The target is a co-chaperone DjlA N-terminal domain-containing protein from Nostocales, possibly a single domain of it.

Target sequence: MIYALGYAACRFYEAKINPLTSQATLAASQAESSLYLTTAIEQEVVMDRILIHVILAGNPGKTREQILSELQSLNLRPDSFAAIASNIQSPEPLESLLDRINSDFAVPLLAQCHKIAQMDGVITPEEAEVIAIITKKFS

Starting minibinder sequence: SKFKLFLKLRFKFILNIFKKYFKKVKKKGSKKKIKFAYKKFKKLVRRYKEYLDEELKKEVKEFFKEIKKAL

The predicted pose of the binder on its target:
Amino acid sequence: MIYALGYAACRFYEAKINPLTSQATLAASQAESSLYLTTAIEQEVVMDRILIHVILAGNPGKTREQILSELQSLNLRPDSFAAIASNIQSPEPLESLLDRINSDFAVPLLAQCHKIAQMDGVITPEEAEVIAIITKKFS
Amino acid sequence: SKFKLFLKLRFKFILNIFKKYFKKVKKKGSKKKIKFAYKKFKKLVRRYKEYLDEELKKEVKEFFKEIKKAL
């Protein structure tokens, strides 16, 4: 209950503040304000959804059921599993997600995409295409 | 699996964000902002705790100690 109340207040504040601070980068507004932390948390959620596109592209020969079975084997908490599973089954369009990324997070996003894609020592054509789209967006 | 690496990378990224935020709000002495960060970070750790390696677990424990000293 306490977490839900604080979470709702943070989301409301983000919705209100976005037009007021849109002219400043996250770096310029990131001093000691709670807006910095709530903005970074929301950015992390968008980045998670983008990284799932890279994971899906790394498994081009697997069905959604096979990928979900791998996720299930991690024994995640039900709410964590449901959130990731939803993004596997019905991913938001990559271009829409990229439009929501603050440019301050582009470098770490790309670094993480590359780490995930290179984990197996082989980058699939599908992974390369996703990474190329992300790279072009922020170049 | 790539999901395990994904979870670790996401946690490490946001941990660094919390550390940067905490350092700044501690310098200003805002207990309200420190409590806000503590509550948010605790929820995050609960979500990821099964996927933290021993180095990350130690880092998290040390960070909690630092936050609690500031409360």

Every structure and every judgement about binding here comes from computation, with no experimental measurement behind it.

## Step 1: Ile14 and Phe18

The binder receives methionine in place of Ile14, which rests against the target's Glu44, and tyrosine in place of Phe18, which meets its Leu37. Predicted affinity increases, and this design becomes the current lead. Tyr18 keeps the same partner, while Met14 reaches target Ile41 as well as Glu44. The longer, flexible side chain may cover this helix better, although the two replacements are not separated.

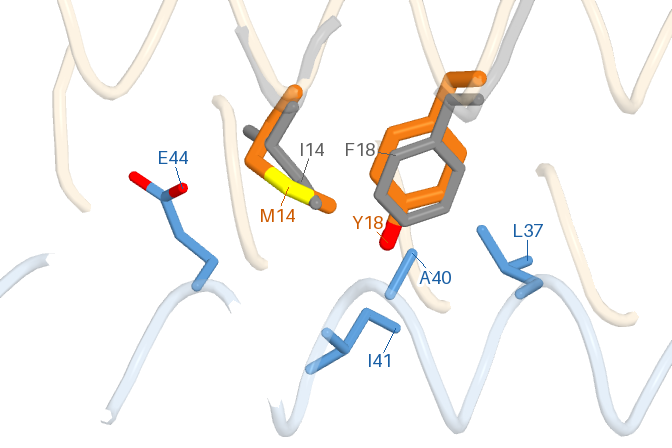
Methionine in place of Ile14 and tyrosine in place of Phe18 near target Leu37, Ile41 and Glu44, with old side chains gray, new ones orange and target residues blue. The close-ups each come from a single predicted structure, whose polar contacts are dashed; the text goes by what most predictions agree on, which may be fewer bonds.

## Step 2: Phe3 and Phe6

Tryptophan goes in place of Phe3 and alanine in place of Phe6, both on the binder's first helix. Phe3 sits among the target's Ile55, Ile67, Leu71 and Ile88, and Phe6 against its Asp48, Leu51, Ile52, Ile55, Ile84 and Ile116. The pair is predicted to diminish binding and is dropped. Trp3 touches more of the target, but Ala6 retains only Ile116, suggesting that extra bulk at one position cannot repay a hollow at the other.

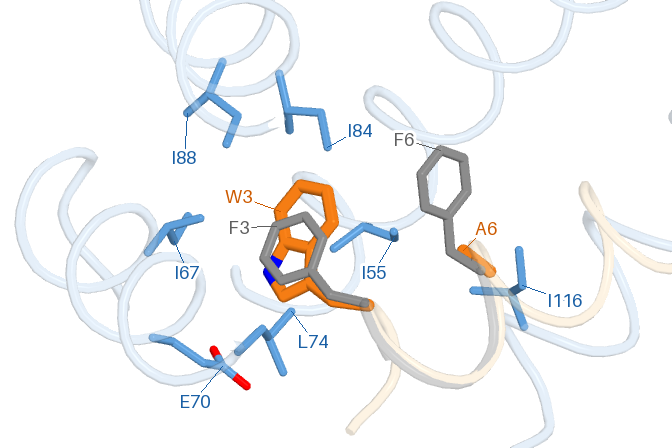
Tryptophan in place of Phe3 and alanine in place of Phe6, with target Ile55, Ile67, Ile84 and Ile116.

## Step 3: Phe3 and Lys33

Lysine in place of Phe3, the occupant of that hydrophobic pocket, accompanies alanine in place of Lys33, which grazes the target around Gln30 and Ser33. Predicted affinity decreases sharply, and the current lead stands. No reliable pose emerges, so new contacts cannot be read. Putting a charge among isoleucines and leucine is the likelier cause.

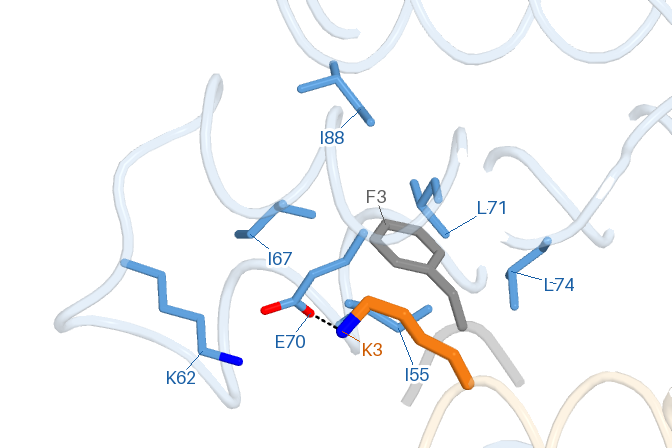
Lysine in place of Phe3, with target Ile55, Ile67, Leu71 and Ile88.

## Step 4: Arg10 and Lys33

Glutamine in place of Arg10 alters a residue that forms salt bridges with the target's Glu44 and Asp48. Asparagine also goes in place of the lightly engaged Lys33. These replacements are predicted to boost binding, and both enter the current lead. Gln10 hydrogen-bonds to target Asp48 and Gln112 and lies against Leu51, while Asn33 bonds to target Ser34. The binder's Tyr48 gains a hydrogen bond to Glu44. A compact, neutral amide may suit this partly hydrophobic site better than arginine, though either replacement could be responsible.

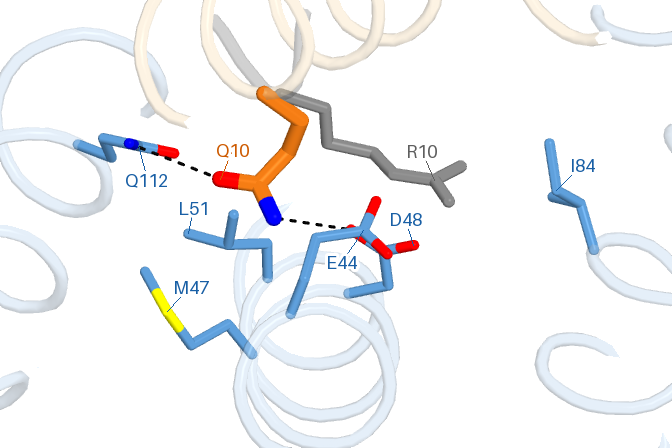
Glutamine in place of Arg10, with target Glu44, Asp48, Leu51 and Gln112.

## Step 5: Gln10 and Arg46

The next design has tryptophan in place of Gln10, the partner of target Asp48 and Gln112, and glutamine in place of Arg46, which only brushes target Arg77. A large decrease in predicted affinity follows, and neither is kept. The binding pose is too uncertain to interpret. The bulky indole probably crowds the site and cannot reproduce the amide's hydrogen bonds.

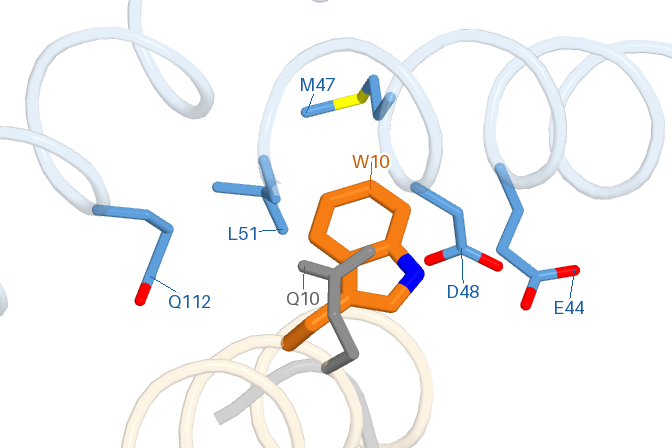
Tryptophan in place of Gln10, with target Asp48, Leu51 and Gln112.

## Step 6: Phe3 and Arg47

Leucine in place of the pocket residue Phe3 is combined with lysine in place of Arg47, which forms a salt bridge with target Glu44. Predicted affinity is essentially unchanged, so the current lead remains. Leu3 touches the target's Ile55, Glu70 and Leu71, and Lys47 pairs with its Glu44 and Asp48. Each replacement preserves the original chemical character, which appears sufficient.

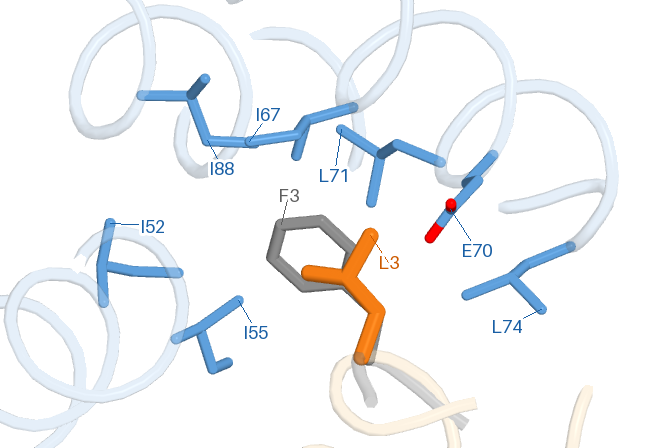
Leucine in place of Phe3, with target Ile55, Glu70 and Leu71.

## Step 7: Asn16 and Glu50

The binder takes lysine in place of Asn16, which has no stable target partner, and alanine in place of Glu50, which skims target Arg77. Predicted binding holds level, and the pair is set aside. Neither new residue makes a lasting contact, consistent with peripheral positions.

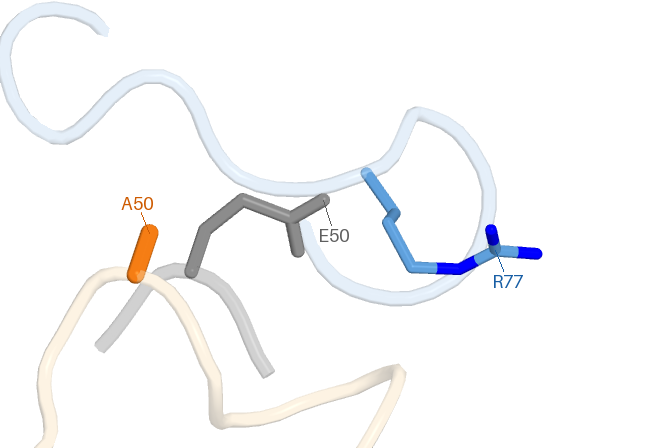
Alanine in place of Glu50, with target Arg77.

## Step 8: Val25 and Lys28

Asparagine in place of Val25 and leucine in place of Lys28 change the end of the first helix, where neither original residue steadily touches the target. Predicted affinity barely moves, leaving the current lead intact. Asn25 hydrogen-bonds to target Ser33, and Leu28 meets target Ser29 and Gln30. Such contacts at the rim may be too exposed to contribute much.

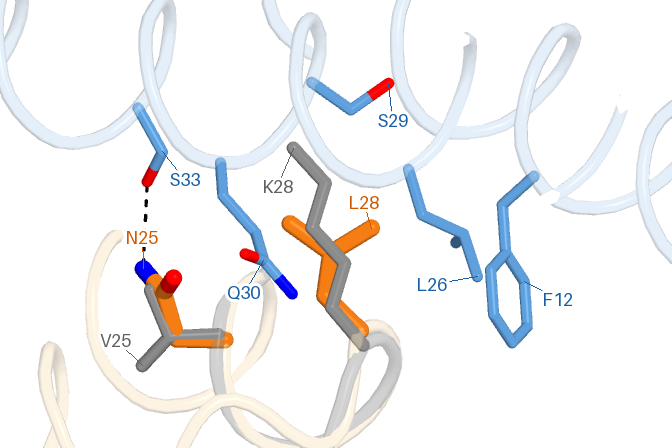
Leucine in place of Lys28 and asparagine in place of Val25 near target Ser29, Gln30 and Ser33, with the old binder laid onto the new pose.

## Step 9: Phe3 and Ile17

Leucine in place of Phe3, in the hydrophobic pocket, now comes with alanine in place of Ile17, which leans on target Tyr36. The combination is predicted to diminish binding greatly and is discarded. Leu3 makes the same contacts as in step 6, but Ala17 hardly reaches the target's Tyr36, Leu37 and Ala40, and the binder's Phe36 loses its contacts. Since Leu3 is tolerated in step 6, lost hydrophobic bulk at position 17 is the probable cause.

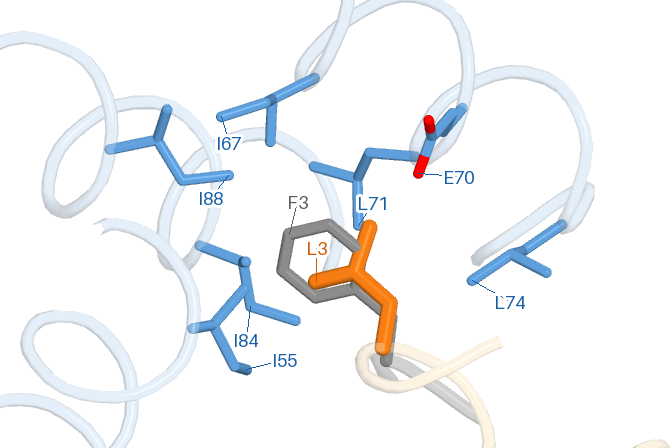
Leucine in place of Phe3, with target Ile55, Ile67 and Leu71.

## Step 10: Phe6 and Glu50

Methionine goes in place of Phe6, which contacts the target's Asp48, Leu51, Ile55 and Ile116, and glycine in place of Glu50, at the fringe near its Arg77. No appreciable change in affinity is predicted, and the current lead stays. Gly50 has no steady partner, while Met6 lies against target Leu51, Ile52, Ile55 and Ile116. Methionine apparently fills the space that alanine leaves open.

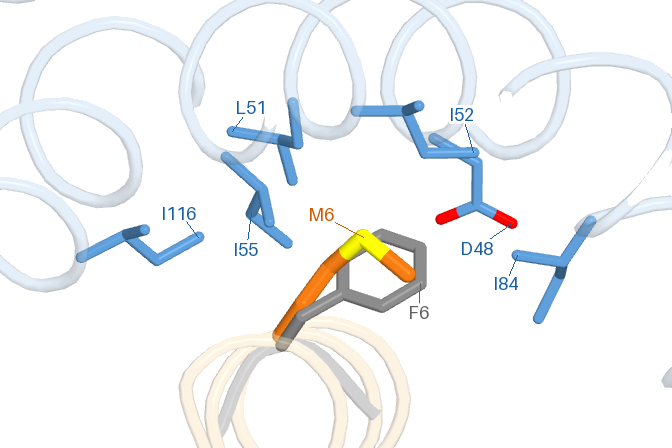
Methionine in place of Phe6, with target Leu51, Ile52, Ile55 and Ile116.

## Step 11: Tyr21 and Tyr51

Phenylalanine in place of Tyr21 is paired with valine in place of Tyr51. Tyr21 covers the target's Ser33, Tyr36 and Leu37 and hydrogen-bonds to the Ser33 backbone, while Tyr51 rests on target Leu76. Predicted affinity increases, making this the current lead. Phe21 covers the same residues without the hydrogen bond, and Val51 only grazes target Leu74 and Leu76. The binder's Leu7 now reaches target Ile84. Trimming these side chains may let the helices settle better, but the contacts do not show which replacement matters.

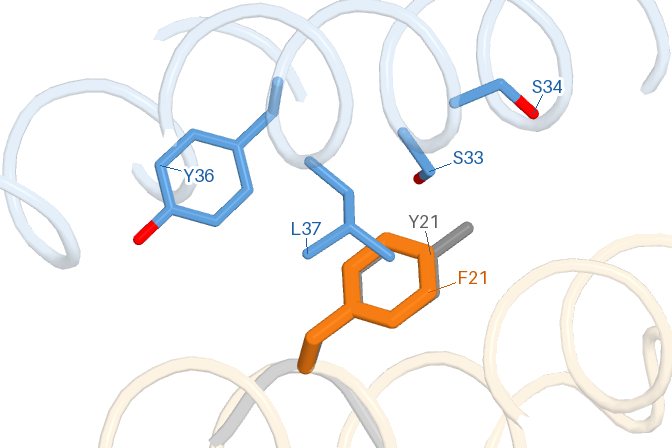
Phenylalanine in place of Tyr21 near target Ser33, Tyr36 and Leu37, with the old binder laid onto the new pose.

## Step 12: Phe3 and Phe6

Leucine in place of Phe3 and methionine in place of Phe6 together alter both rings flanking target Ile55. Predicted affinity stays about the same, and the phenylalanines are retained. Leu3 and Met6 repeat their earlier contacts, suggesting that this region needs hydrophobic volume but not necessarily aromatic rings.

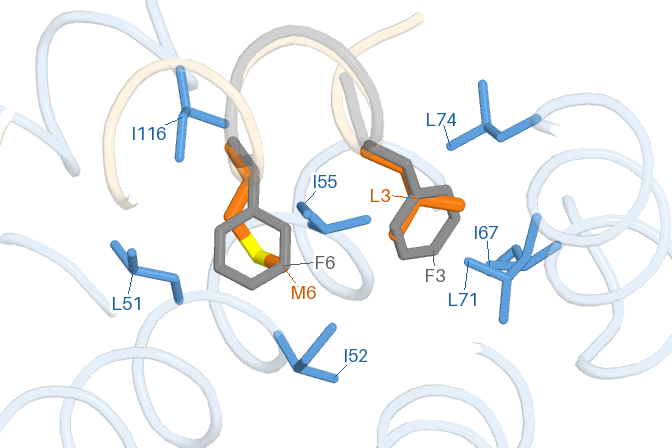
Leucine in place of Phe3 and methionine in place of Phe6, with target Leu51, Ile55, Leu71 and Ile116.

## Step 13: Lys28 and Glu59

Leucine goes in place of Lys28, now hydrogen-bonded to target Ser29, and glutamine in place of Glu59, a third-helix residue with no regular partner. The predicted effect on binding is negligible, and neither is adopted. Gln59 remains unengaged, and Leu28 trades the hydrogen bond for packing against target Ser29 and Gln30, seemingly an even exchange.

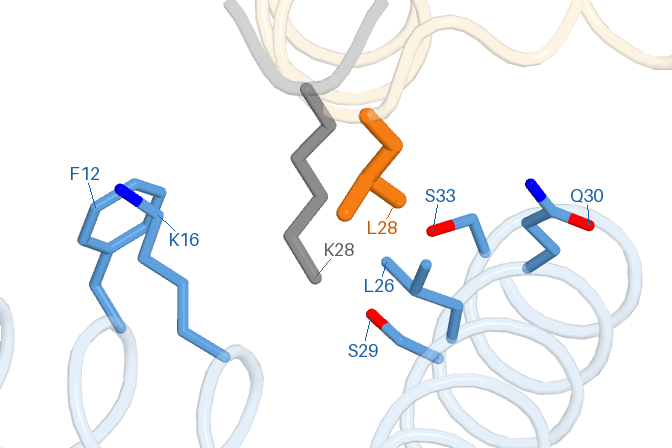
Leucine in place of Lys28, with target Ser29 and Gln30.

## Step 14: Phe13 and Ile17

The binder receives valine in place of Phe13, which contacts the target's Met47, Phe105 and Pro108, and lysine in place of Ile17, which contacts its Tyr36 and Ala40. Predicted affinity decreases, so the current lead holds. Val13 merely brushes target Gln112, and Lys17 lies along target Ala40 and Phe105. Valine is probably too short for this hydrophobic patch, and the added charge may also be costly.

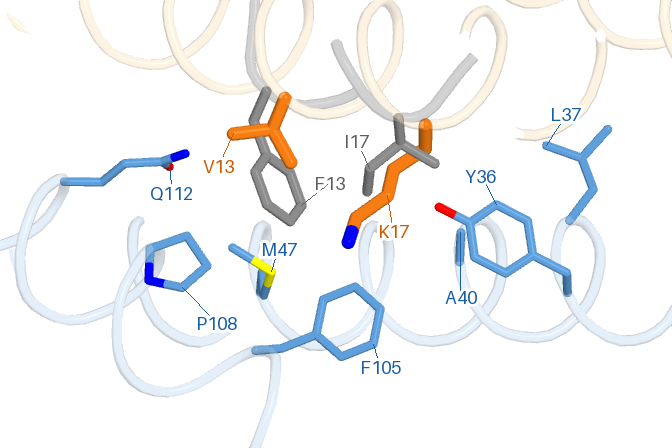
Lysine in place of Ile17 and valine in place of Phe13, with target Tyr36, Met47, Phe105 and Pro108.

## Step 15: Gln10 and Met14

Arginine in place of Gln10 and isoleucine in place of Met14 restore two starting residues. Gln10 bonds to target Asp48 and Gln112, and Met14 spans target Ile41 and Glu44. The reversal is predicted to diminish binding severely and is rejected. Arg10 makes many contacts, including a salt bridge to Asp48, but Ile14 loses Ile41, and the binder's Lys2, Phe3 and Lys4 each lose a hydrophobic partner. The first helix may sit less well, which supports keeping Gln10 and Met14 without distinguishing between them.

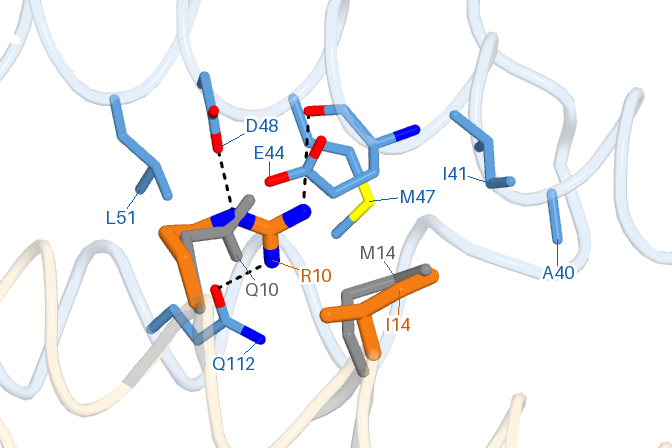
Arginine in place of Gln10 and isoleucine in place of Met14, with target Ile41, Glu44, Asp48 and Gln112.

## Step 16: Ala37 and Glu50

Glycine goes in place of Ala37, which scarcely meets target Leu37, and alanine in place of Glu50, now against the target's loop residues Asn75 and Leu76. Predicted binding is much as before, and the current lead is kept. Gly37 still grazes Leu37 and Ala50 retains Leu76, so little of value seems lost.

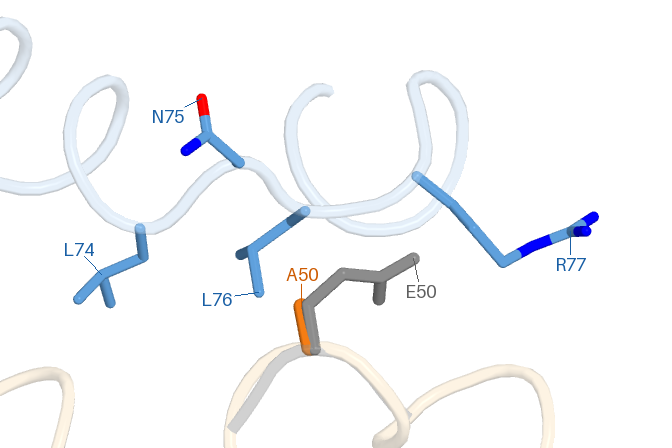
Alanine in place of Glu50, with target Asn75 and Leu76.

## Step 17: Phe3 and Glu50

Leucine in place of Phe3, in the pocket, joins alanine in place of Glu50, beside the target loop. Predicted affinity shows no real shift, and the pair is not carried forward. Leu3 again touches target Ile55, Glu70 and Leu71, and Ala50 touches target Leu76, apparently enough packing at both sites.

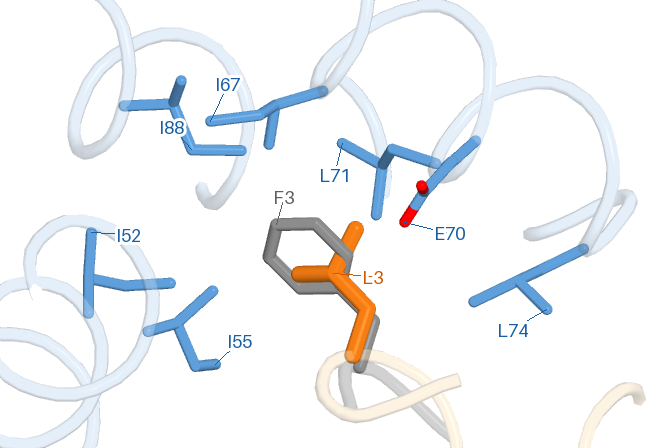
Leucine in place of Phe3, with target Ile55, Glu70 and Leu71.

## Step 18: Phe6 and Lys28

Methionine in place of Phe6, near target Leu51 and Ile116, accompanies leucine in place of Lys28, the partner of target Ser29. The design is predicted to bind about as well as the current lead, which stays. Met6 preserves the hydrophobic contacts, and Leu28 reaches target Leu26, Ser29 and Gln30, again with no evident benefit from packing at the rim.

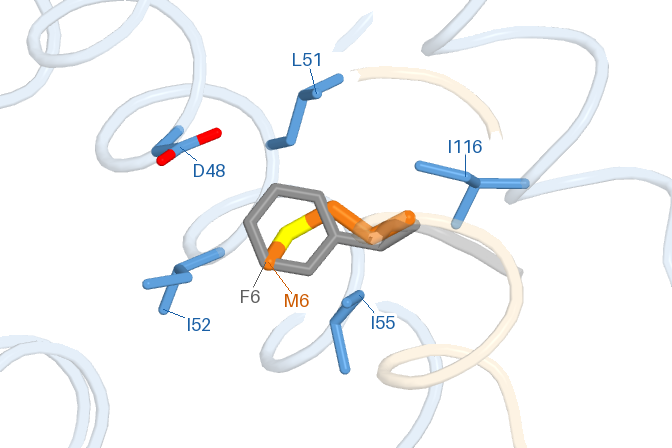
Methionine in place of Phe6, with target Leu51, Ile55 and Ile116.

## Step 19: Phe6 and Glu50

Methionine goes in place of Phe6, which lies on target Asp48 and four hydrophobic residues, and alanine in place of Glu50, next to target Asn75 and Leu76. Predicted affinity remains comparable, and neither replacement is taken up. Only the Asp48 and Asn75 contacts disappear, suggesting that both are dispensable at these positions.

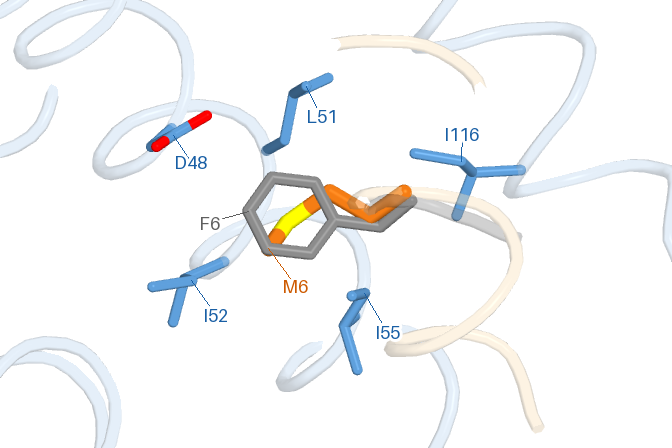
Methionine in place of Phe6, with target Asp48, Leu51, Ile52, Ile55 and Ile116.

## What the target asks of a binder

The best design is that of step 11, carrying Gln10, Met14, Tyr18, Phe21, Asn33 and Val51. Its modelled interface is confident, and its predicted affinity is far above that of the starting design.

Final sequence: SKFKLFLKLQFKFMLNIYKKFFKKVKKKGSKKNIKFAYKKFKKLVRRYKEVLDEELKKEVKEFFKEIKKAL

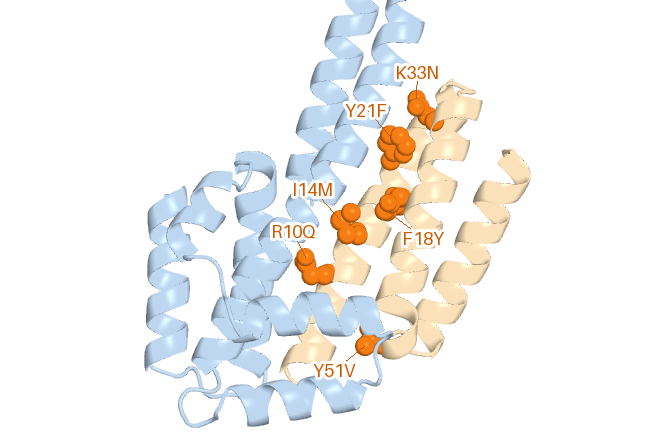
The whole final complex, with the target pale blue, the binder pale orange and side chains that differ from the start as orange spheres.

The predictions favor a hydrophobic stripe along the binder's first helix. Position 3 takes phenylalanine or leucine beside target Ile55 and Leu71, and position 6 phenylalanine or methionine against target Leu51, Ile52 and Ile116. Further along, they favor Phe13 at target Met47, Phe105 and Pro108, Met14 reaching target Ile41, and Ile17 and Phe21 around target Tyr36. Within this stripe, position 10 fares best as glutamine, bridging target Asp48 and Gln112.

Because every replacement comes with a partner, individual blame is inferred, but the predictions argue against lysine at positions 3 and 17, small residues at 6, 13 and 17, tryptophan at 10, and restoring Arg10 with Ile14. Positions 16, 25, 28, 37, 50 and 59 tolerate the changes tried, and added contacts at the rim bring no predicted gain.